Substitutions in a minibinder against a Nisaea antitoxin domain

The binder covers a mostly helical surface of an Xre/MbcA/ParS-like toxin-binding domain from a Nisaea antitoxin protein, where a nonpolar strip runs between charged side chains.

Target: MSGGDSQSAGRFQRVKERKELTPVAVRTIAGLFDLWQVPAKTAAKLMNVDEGTWAAMSDGSWQGVLSVDQLERTSSLVALYRDMKEALDEDEADCWVTTGNANGPFRGKAPVDVMALGGLPVIQAVRRHVKTLQPELVS

Starting binder, 79 residues: MRRRTKRERKRKEKELKLLIVLLRILVRRFRSSASEEEHEDENEDERENLAFLEELLEDIEFIAKAYEKKEQRERRRRR

Modelled complex:
């Protein structure tokens, strides 16, 4: 009926399960954005919500349920932090996401801003890029 | 960049520990649900959900540990 759309199994497709995870996921991503010192406007874009919704998420008053896409963004961004701590010096890893990057694929923009515009596919591409920065890959 | 106060840092450590507790509870619940299902199709969906939760828990534990190491390093440099 609908043409061949089972190319990826979604995790947490049932709303009831996402409702249980949502408060924990929201607290997790808010904590990460605080560690990275991500401005609220950029945080809202990274999570694909408007700024009012992000404010409610940040202060714990939001009663909504994250979508599958928003949960995947959360997981990928948390994993990106881990990838960066493995690939970079401890001090560089904390500020890399918000630092303008003249070299490499970001054309002078901060990685966090590029990801905010591009969404989940760009977040995953940035993860792949960070893995090329590991010291063991540089002889 | 604003330096956090000692009170703010303790709140962040407490929040990370709370997240770990909450995630461990969810992991346990989803593990229990998966083992009780009789239908293999529902078990696969629950295994995928469990894998997501376990990955997230592992990453949050990593973040909490990195946060503690940063605080310990700063204490050792106070000399």
């Amino acid at each position: 009926m609908s043409g061949g759309d089972s190319q990826s199994a979604g995790r947490f497709q049932r709303v009831k399960e996402r409702k249980e995870l949502t408060p924990v996921a929201v607290r997790t991503i808010a904590g990460l954005f605080d560690l990275w010192q991500v401005p609220a406007k950029t945080a809202a874009k990274l999570m694909n919500v408007d700024e009012g919704t992000w404010a409610a998420m940040s202060d714990g008053s939001w009663q909504g349920v994250l979508s599958v896409d928003q949960l995947e963004r959360t997981s990928s961004l948390v994993a990106l932090y881990r990838d960066m701590k493995e690939a970079l010096d401890e001090d560089e890893a904390d500020c890399w996401v918000t630092t303008g990057n003249a070299n490499g694929p970001f054309r002078g923009k901060a990685p966090v801003d590029v990801m905010a515009l591009g969404g989940l596919p760009v977040i995953q591409a940035v993860r792949r890029h960070v893995k090329t920065l590991q010291p063991e890959l540089v002889s | 960049m604003r330096r956090r106060t000692k009170r703010e840092r303790k709140r962040k450590e407490k929040e990370l520990k709370l997240l770990i507790v909450l995630l461990r509870i969810l992991v346990r619940r989803f593990r229990s649900s998966a083992s009780e299902e009789e239908h293999e199709d529902e078990n696969e969906d629950e295994r995928e959900n469990l894998a997501f939760l376990e990955e997230l828990l592992e990453d949050i534990e990593f973040i909490a540990k990195a946060y503690e190491k940063k605080e310990q390093r700063e204490r050792r440099r106070r000399r």

Binder helix 1 lies along target Val24 and Arg27, while helix 2 runs from Phe12 past Val78 to Asp94. Nothing here is measured in the laboratory: structures are predicted, and each effect is judged from the modelled interface. Every design is built on and compared with the current lead, initially the starting binder. Substitutions are in the binder, and residues with three-letter names are the target's unless marked otherwise.

Design 1. L23R, E48G and N49S replace residues that touch Val24, Arg11 and Phe12, respectively, the asparagine also hydrogen bonding to Glu17 and the Phe12 backbone. The set is computed to be strongly unfavorable, and no reliable pose emerges. Charge beside a valine and glycine within a helix are both plausible costs.

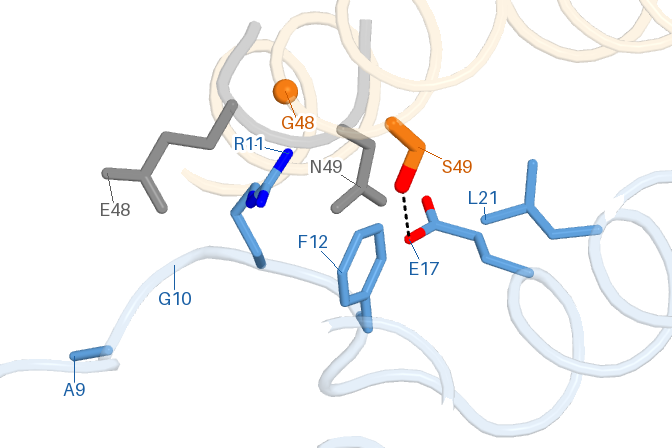
N49S and E48G near target Arg11, Phe12 and Glu17, with old side chains gray, new ones orange and target residues blue. Each close-up shows one of several predicted models, with close polar atoms joined by dashes; the description keeps to bonds found in a majority of the models.

Design 2. E55H and R73N replace salt bridge partners of Arg11 and of Glu90 and Asp91, while F62W enlarges a ring lying against Arg82 and Lys85. This is a far poorer predicted binder, with no dependable placement. Lost charge pairing or the indole's bulk could be responsible.

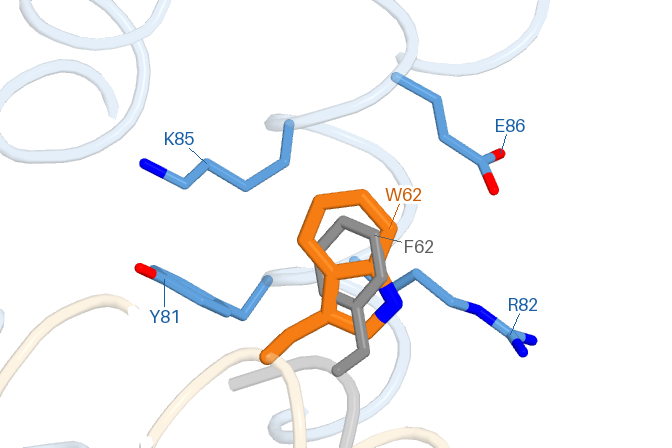
F62W beside target Arg82, Lys85 and Glu86.

Design 3. E15G changes a residue grazing Arg27, N49W the hydrogen bond partner of Phe12 and Glu17, and I60T a contact with Thr28. Together they are predicted to weaken binding greatly. The pose is uncertain, but tryptophan may be too large for this site, and glycine may loosen helix 1.

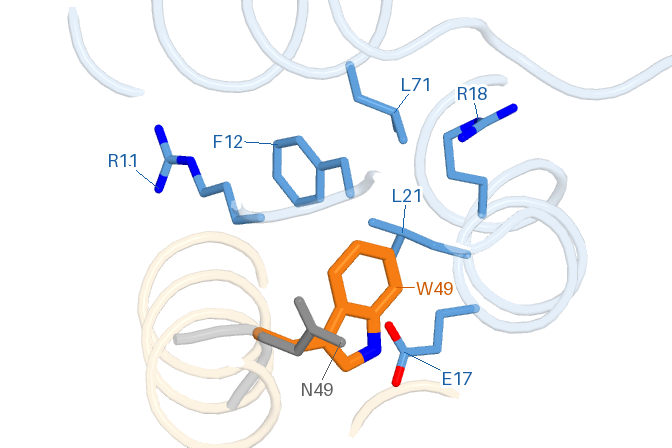
N49W among target Phe12, Glu17 and Leu21.

Design 4. M1L and L18I alter a contact with Gln37 and a marginal one with Arg27. F52M replaces a ring surrounded by Arg11, Phe12, Leu21, Leu71 and Ser75. Though conservative, the combination is predicted to be highly deleterious, leaving the binder without a settled position. Methionine probably fills the ring's pocket poorly.

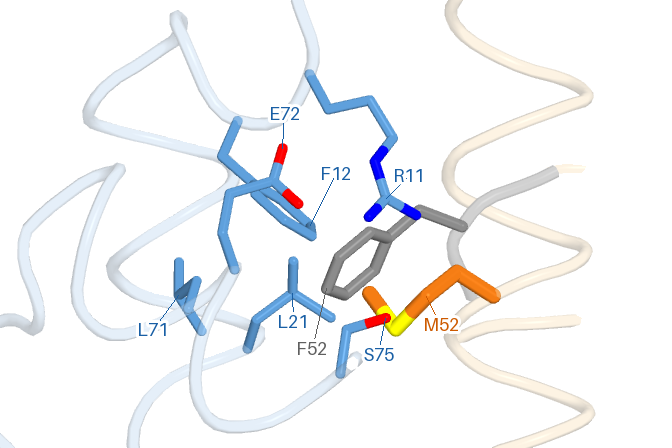
F52M among target Phe12, Leu21, Leu71 and Ser75.

Design 5. E15I, L19I and L26E all fall in helix 1, where the old residues skim Arg27, rest on Val24 and Arg27, and contact Leu21, respectively. The trio is predicted to strengthen binding greatly and becomes the current lead. The pose shifts: binder Ile15 meets Gly31, Asp34 and Leu35, binder Ile19 covers Thr28 and Gly31, and binder Glu26 lies against Val24. Binder Arg11 takes over from binder Arg4 in pairing with Asp34. Moving nonpolar bulk along the helix likely improves the fit, particularly over Gly31, which has no side chain, though no single substitution can be credited.

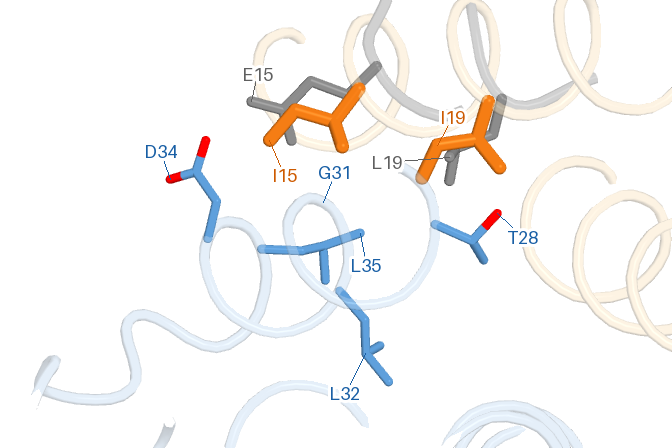
L19I and E15I near target Thr28, Gly31 and Leu35, with the old binder laid onto the new pose.

Design 6. N49Y replaces a residue now bonded to the Glu17 backbone and touching Leu21, E55T one grazing Ser75, and F62E the ring against Arg82, Lys85 and Glu86. The result is a much poorer predicted binder that cannot be placed reliably. A large ring may again crowd position 49, while glutamate gives up aromatic packing at 62.

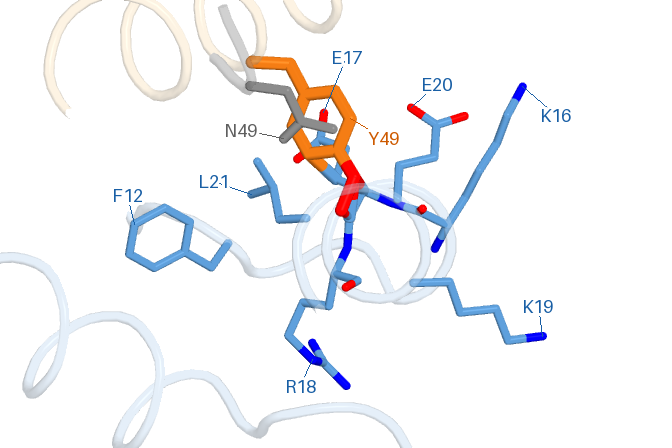
N49Y near target Glu17 and Leu21.

Design 7. K12A shortens a lysine that touches Leu35 and pairs with Asp94. It comes with L23G, at the Val24 contact, and E55D, at the edge of Ser75. The computed effect is strongly unfavorable. Alanine keeps Leu35 but loses the salt bridge, glycine hardly reaches Val24, and aspartate has no lasting partner. The shorter side chains probably leave too little contact.

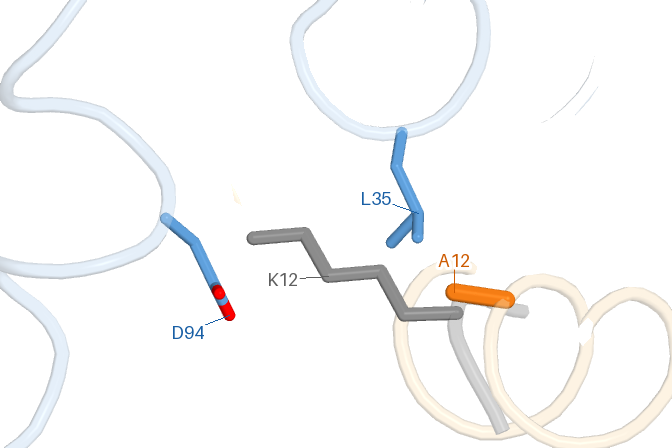
K12A beside target Leu35 and Asp94.

Design 8. R11L and K12M replace the partners of Asp34 and Asp94, and Y67F removes a hydroxyl bonded to Tyr81 and Asp94. Predicted binding weakens sharply. In a shifted pose, the leucine finds no stable contact, the methionine and phenylalanine both lie on Leu35, and binder Ile15 loses its patch. These polar links may be what holds helix 1 in register.

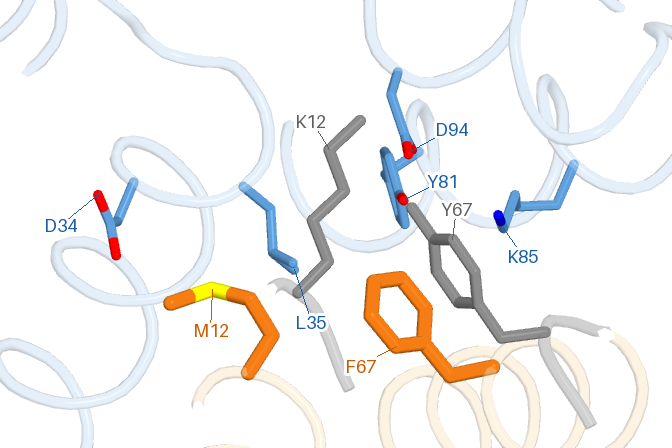
Y67F and K12M near target Leu35, Tyr81 and Asp94.

Design 9. K12M recurs at the Leu35 and Asp94 contact, with I15M over Gly31, Asp34 and Leu35, and K70H at a lysine touching Glu90 and paired with Asp91. The set is predicted to be deleterious. Both lysine salt bridges disappear, and binder Met15 retains only Gly31. Thinner packing and the lost Asp94 pairing are likely contributors.

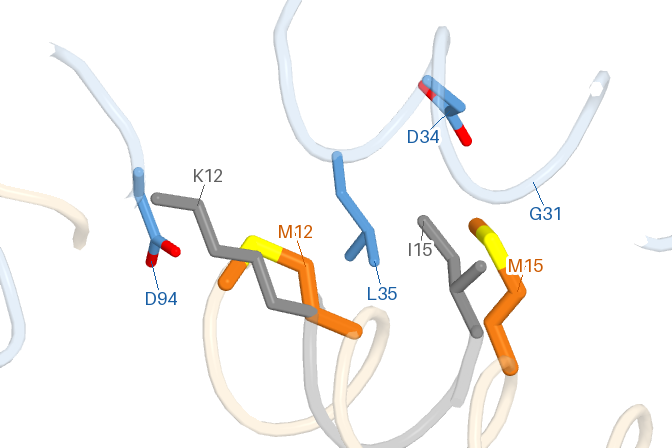
I15M and K12M near target Gly31, Leu35 and Asp94.

Design 10. E8W changes a residue barely reaching Leu35 and Gln37, D45S an aspartate paired with Arg14 but close to Glu17, and F62D the ring on Arg82, Lys85 and Glu86. This design is computed to be very unfavorable. Tryptophan adds little, serine hydrogen bonds to Glu17, and the new aspartate pairs with Arg82. Those bonds apparently cannot repay the loss of the ring and the Arg14 salt bridge.

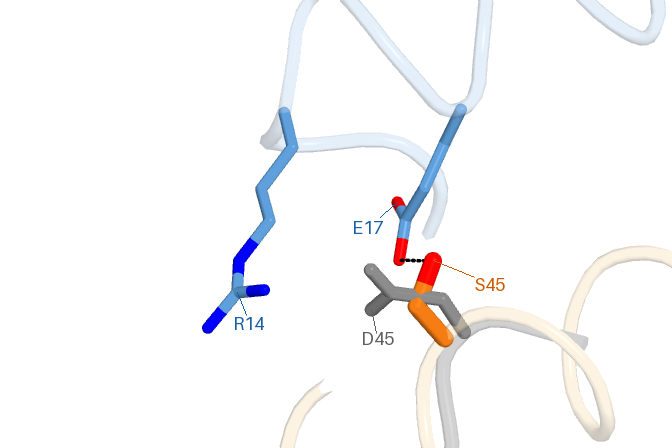
D45S beside target Arg14 and Glu17.

Design 11. L22S replaces a leucine on Val24 and Arg27, F62Y adds a hydroxyl to the ring on Arg82, Lys85 and Glu86, and K70Q neutralizes the partner of Asp91. A better predicted binder results, and it becomes the current lead. Serine hydrogen bonds to Arg27, tyrosine lies on Arg82 and Glu86, and glutamine still touches Glu90. Uncharged polar groups may suit this charged rim, although their separate contributions are unknown.

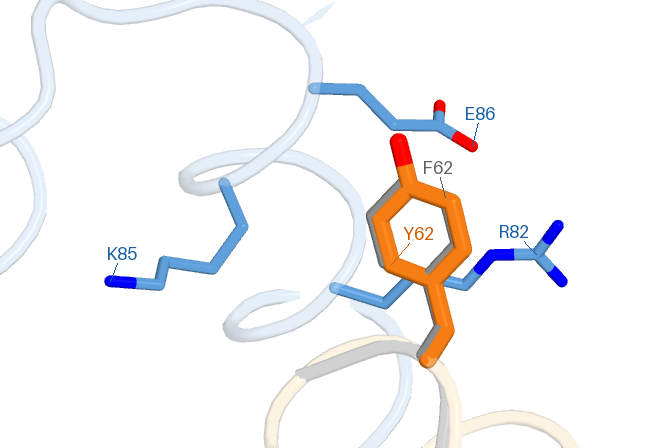
F62Y against target Arg82, Lys85 and Glu86.

Design 12. E8Y, L23Y and D45Q change a faint contact with Gln37, the packing on Val24 and the salt bridge to Arg14. They are predicted to weaken binding severely, and the model finds no convincing pose. Tyrosine may fit Val24 badly, and glutamine lacks the charge that complements Arg14.

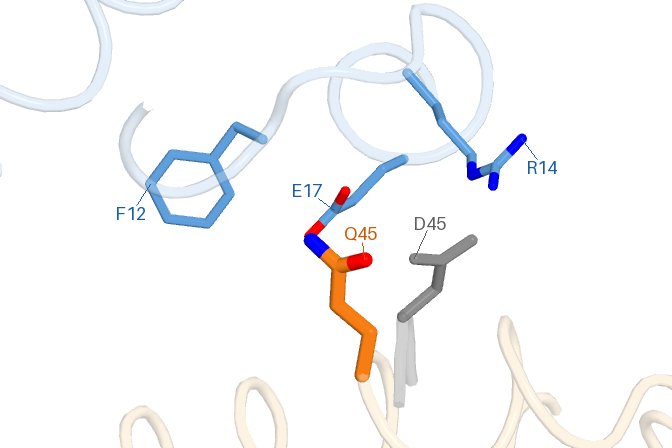
D45Q near target Arg14 and Glu17, with the variant laid onto the earlier design's pose.

Design 13. I19H and L23N put polar groups where aliphatic ones cover Thr28, Gly31 and Val24, and R73I replaces the partner of Glu90. The predicted effect is strongly deleterious, with the binder's placement unresolved. Burying polar atoms against this nonpolar stretch is a probable cost.

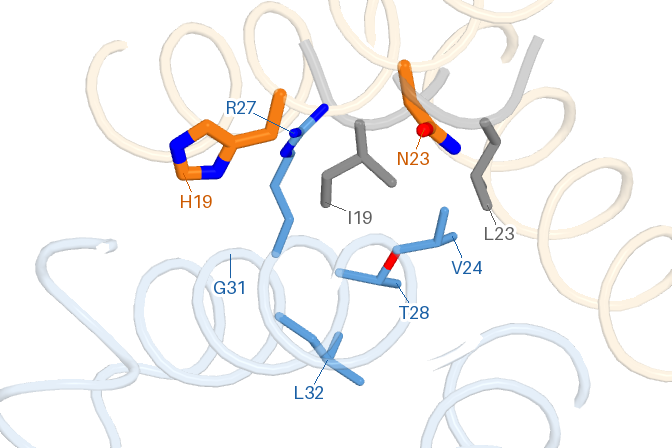
I19H and L23N facing target Val24, Thr28 and Gly31.

Design 14. L23G removes the side chain on Val24, F52L shrinks the ring among Phe12, Leu21, Leu71 and Ser75, and L56D introduces charge at a contact with Ser75 and Val78. This is a far poorer predicted binder, lacking a trustworthy pose. All three plausibly erode the hydrophobic center of the interface.

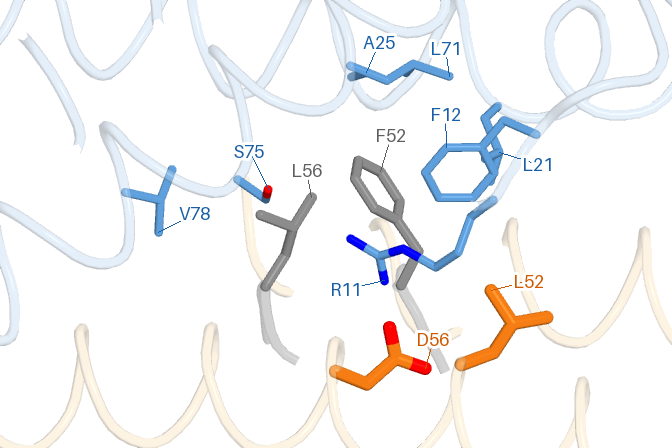
F52L and L56D near target Leu21, Leu71 and Val78, with the variant laid onto the earlier design's pose.

Design 15. F30Q replaces a ring on Glu20, while S33K and E37N change residues with no persistent target contact. The set is predicted to be neutral and is not carried forward. Glutamine hydrogen bonds to Glu20, lysine forms a salt bridge with it, and asparagine stays clear. Such bonds at the interface edge may only offset the lost packing.

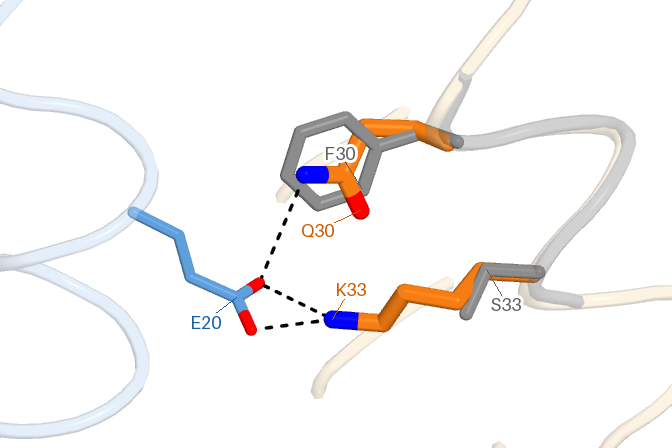
F30Q and S33K beside target Glu20.

Design 16. L16R alters a contact with Leu35, N49M the residue on Leu21 and the Glu17 backbone, and L56I a contact with Ser75 and Val78. Predicted binding is about unchanged, so the current lead stays. Arginine keeps Leu35 and bonds to Tyr81, methionine lies along Glu17, Glu20 and Leu21, and isoleucine preserves both contacts. Flexible methionine may fit where large rings do not, its packing replacing a hydrogen bond.

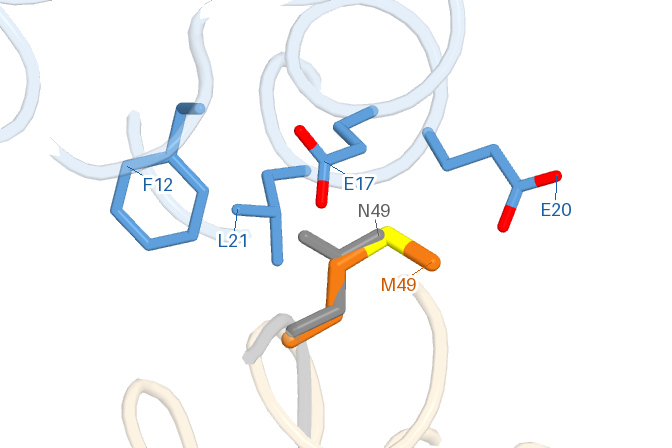
N49M near target Glu17, Glu20 and Leu21.

Design 17. S22N changes the partner of Arg27, I60A trims a contact with Val78, and Y67T replaces a ring that touches Lys85 and bonds to Tyr81 and Asp94. The computed effect is neutral, and the substitutions are dropped. Asparagine only brushes Arg27, alanine loses contact, and threonine bonds to Lys85. A new salt bridge from binder Glu26 to Arg27 may compensate, but the contacts do not fully explain this tolerance.

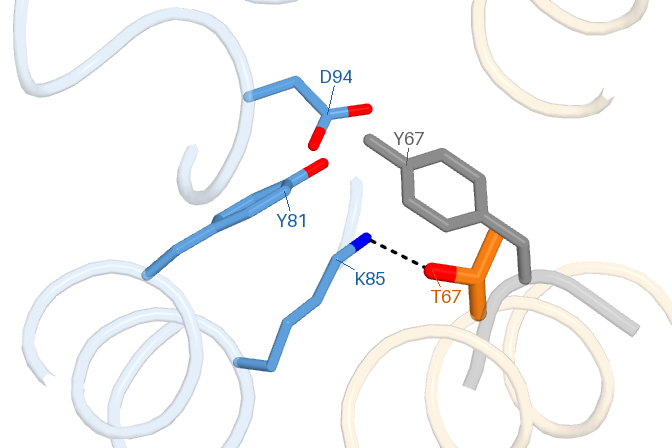
Y67T near target Tyr81, Lys85 and Asp94.

Design 18. S22A removes the hydroxyl bonded to Arg27, L56M changes the contact with Ser75 and Val78, and D59N neutralizes a residue on Val78 that pairs with Arg82. These too are predicted to be neutral and are not kept. Alanine rests on Arg27, methionine on Ser75, and asparagine hydrogen bonds to Arg82. Neither the serine's bond nor the aspartate's charge appears essential.

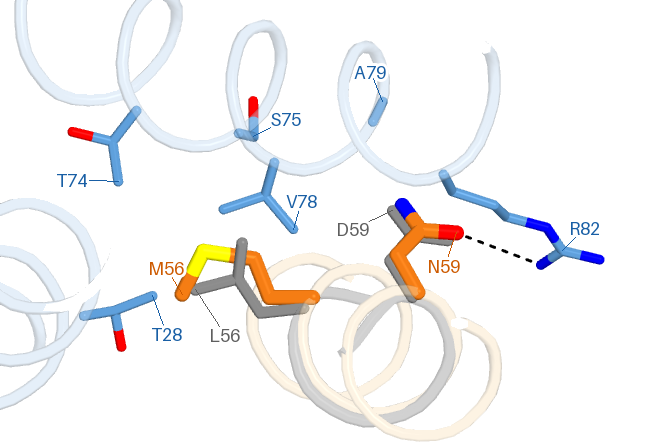
D59N and L56M near target Ser75, Val78 and Arg82.

Design 19. Y62F restores the original ring at Arg82 and Glu86, I63N replaces an isoleucine among Tyr81, Arg82 and Lys85, and R73K shortens the partner of Glu90. The combination is computed to be unfavorable. Phenylalanine regains Lys85, but asparagine loses Arg82 and lysine makes no lasting contact. Reduced nonpolar packing and the missing salt bridge are likely causes.

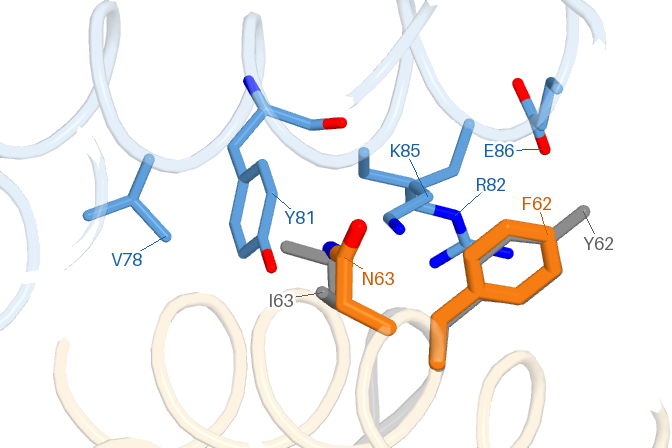
I63N and Y62F near target Tyr81, Arg82 and Lys85.

Design 11 is the best overall. Carrying E15I, L19I, L22S, L26E, F62Y and K70Q, it is a far better predicted binder than the start, with a confidently modelled interface.

Final binder: MRRRTKRERKRKEKILKLIIVSLRIEVRRFRSSASEEEHEDENEDERENLAFLEELLEDIEYIAKAYEKQEQRERRRRR

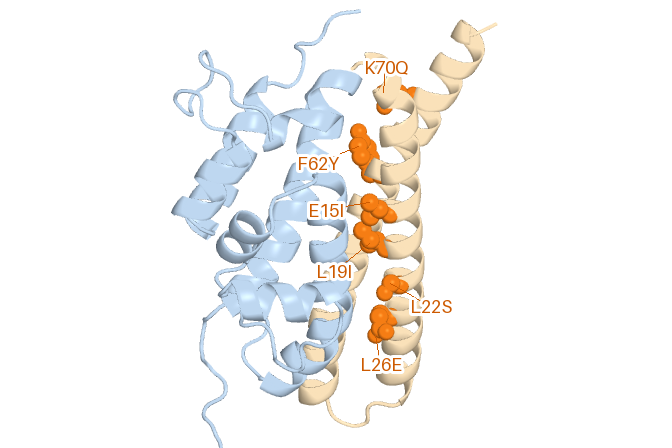
The final complex, with the target pale blue, the binder pale orange and side chains that differ from the start as orange spheres.

Because substitutions come in groups, preferences at single positions are inferences. The predictions favor a continuous nonpolar core: binder Ile15 and Ile19 around Gly31, binder Leu23 on Val24, and binder Phe52 in the pocket of Phe12, Leu21 and Leu71. Binder positions 56 and 63 suit nonpolar side chains against Val78 and Tyr81, and position 62 suits tyrosine or phenylalanine against Arg82.

Around that core, they favor keeping binder Arg11 for Asp34, binder Lys12 near Leu35 and Asp94, binder Asp45 for Arg14, binder Glu55 for target Arg11, and binder Arg73 for Glu90. Position 49 accepts asparagine or methionine, and position 67 a hydroxyl-bearing residue, while 22, 30 and 59 allow some variation. The modelled results argue against glycine or polar groups in the core, large rings at 49, and acidic residues at 62, even when these gain a salt bridge.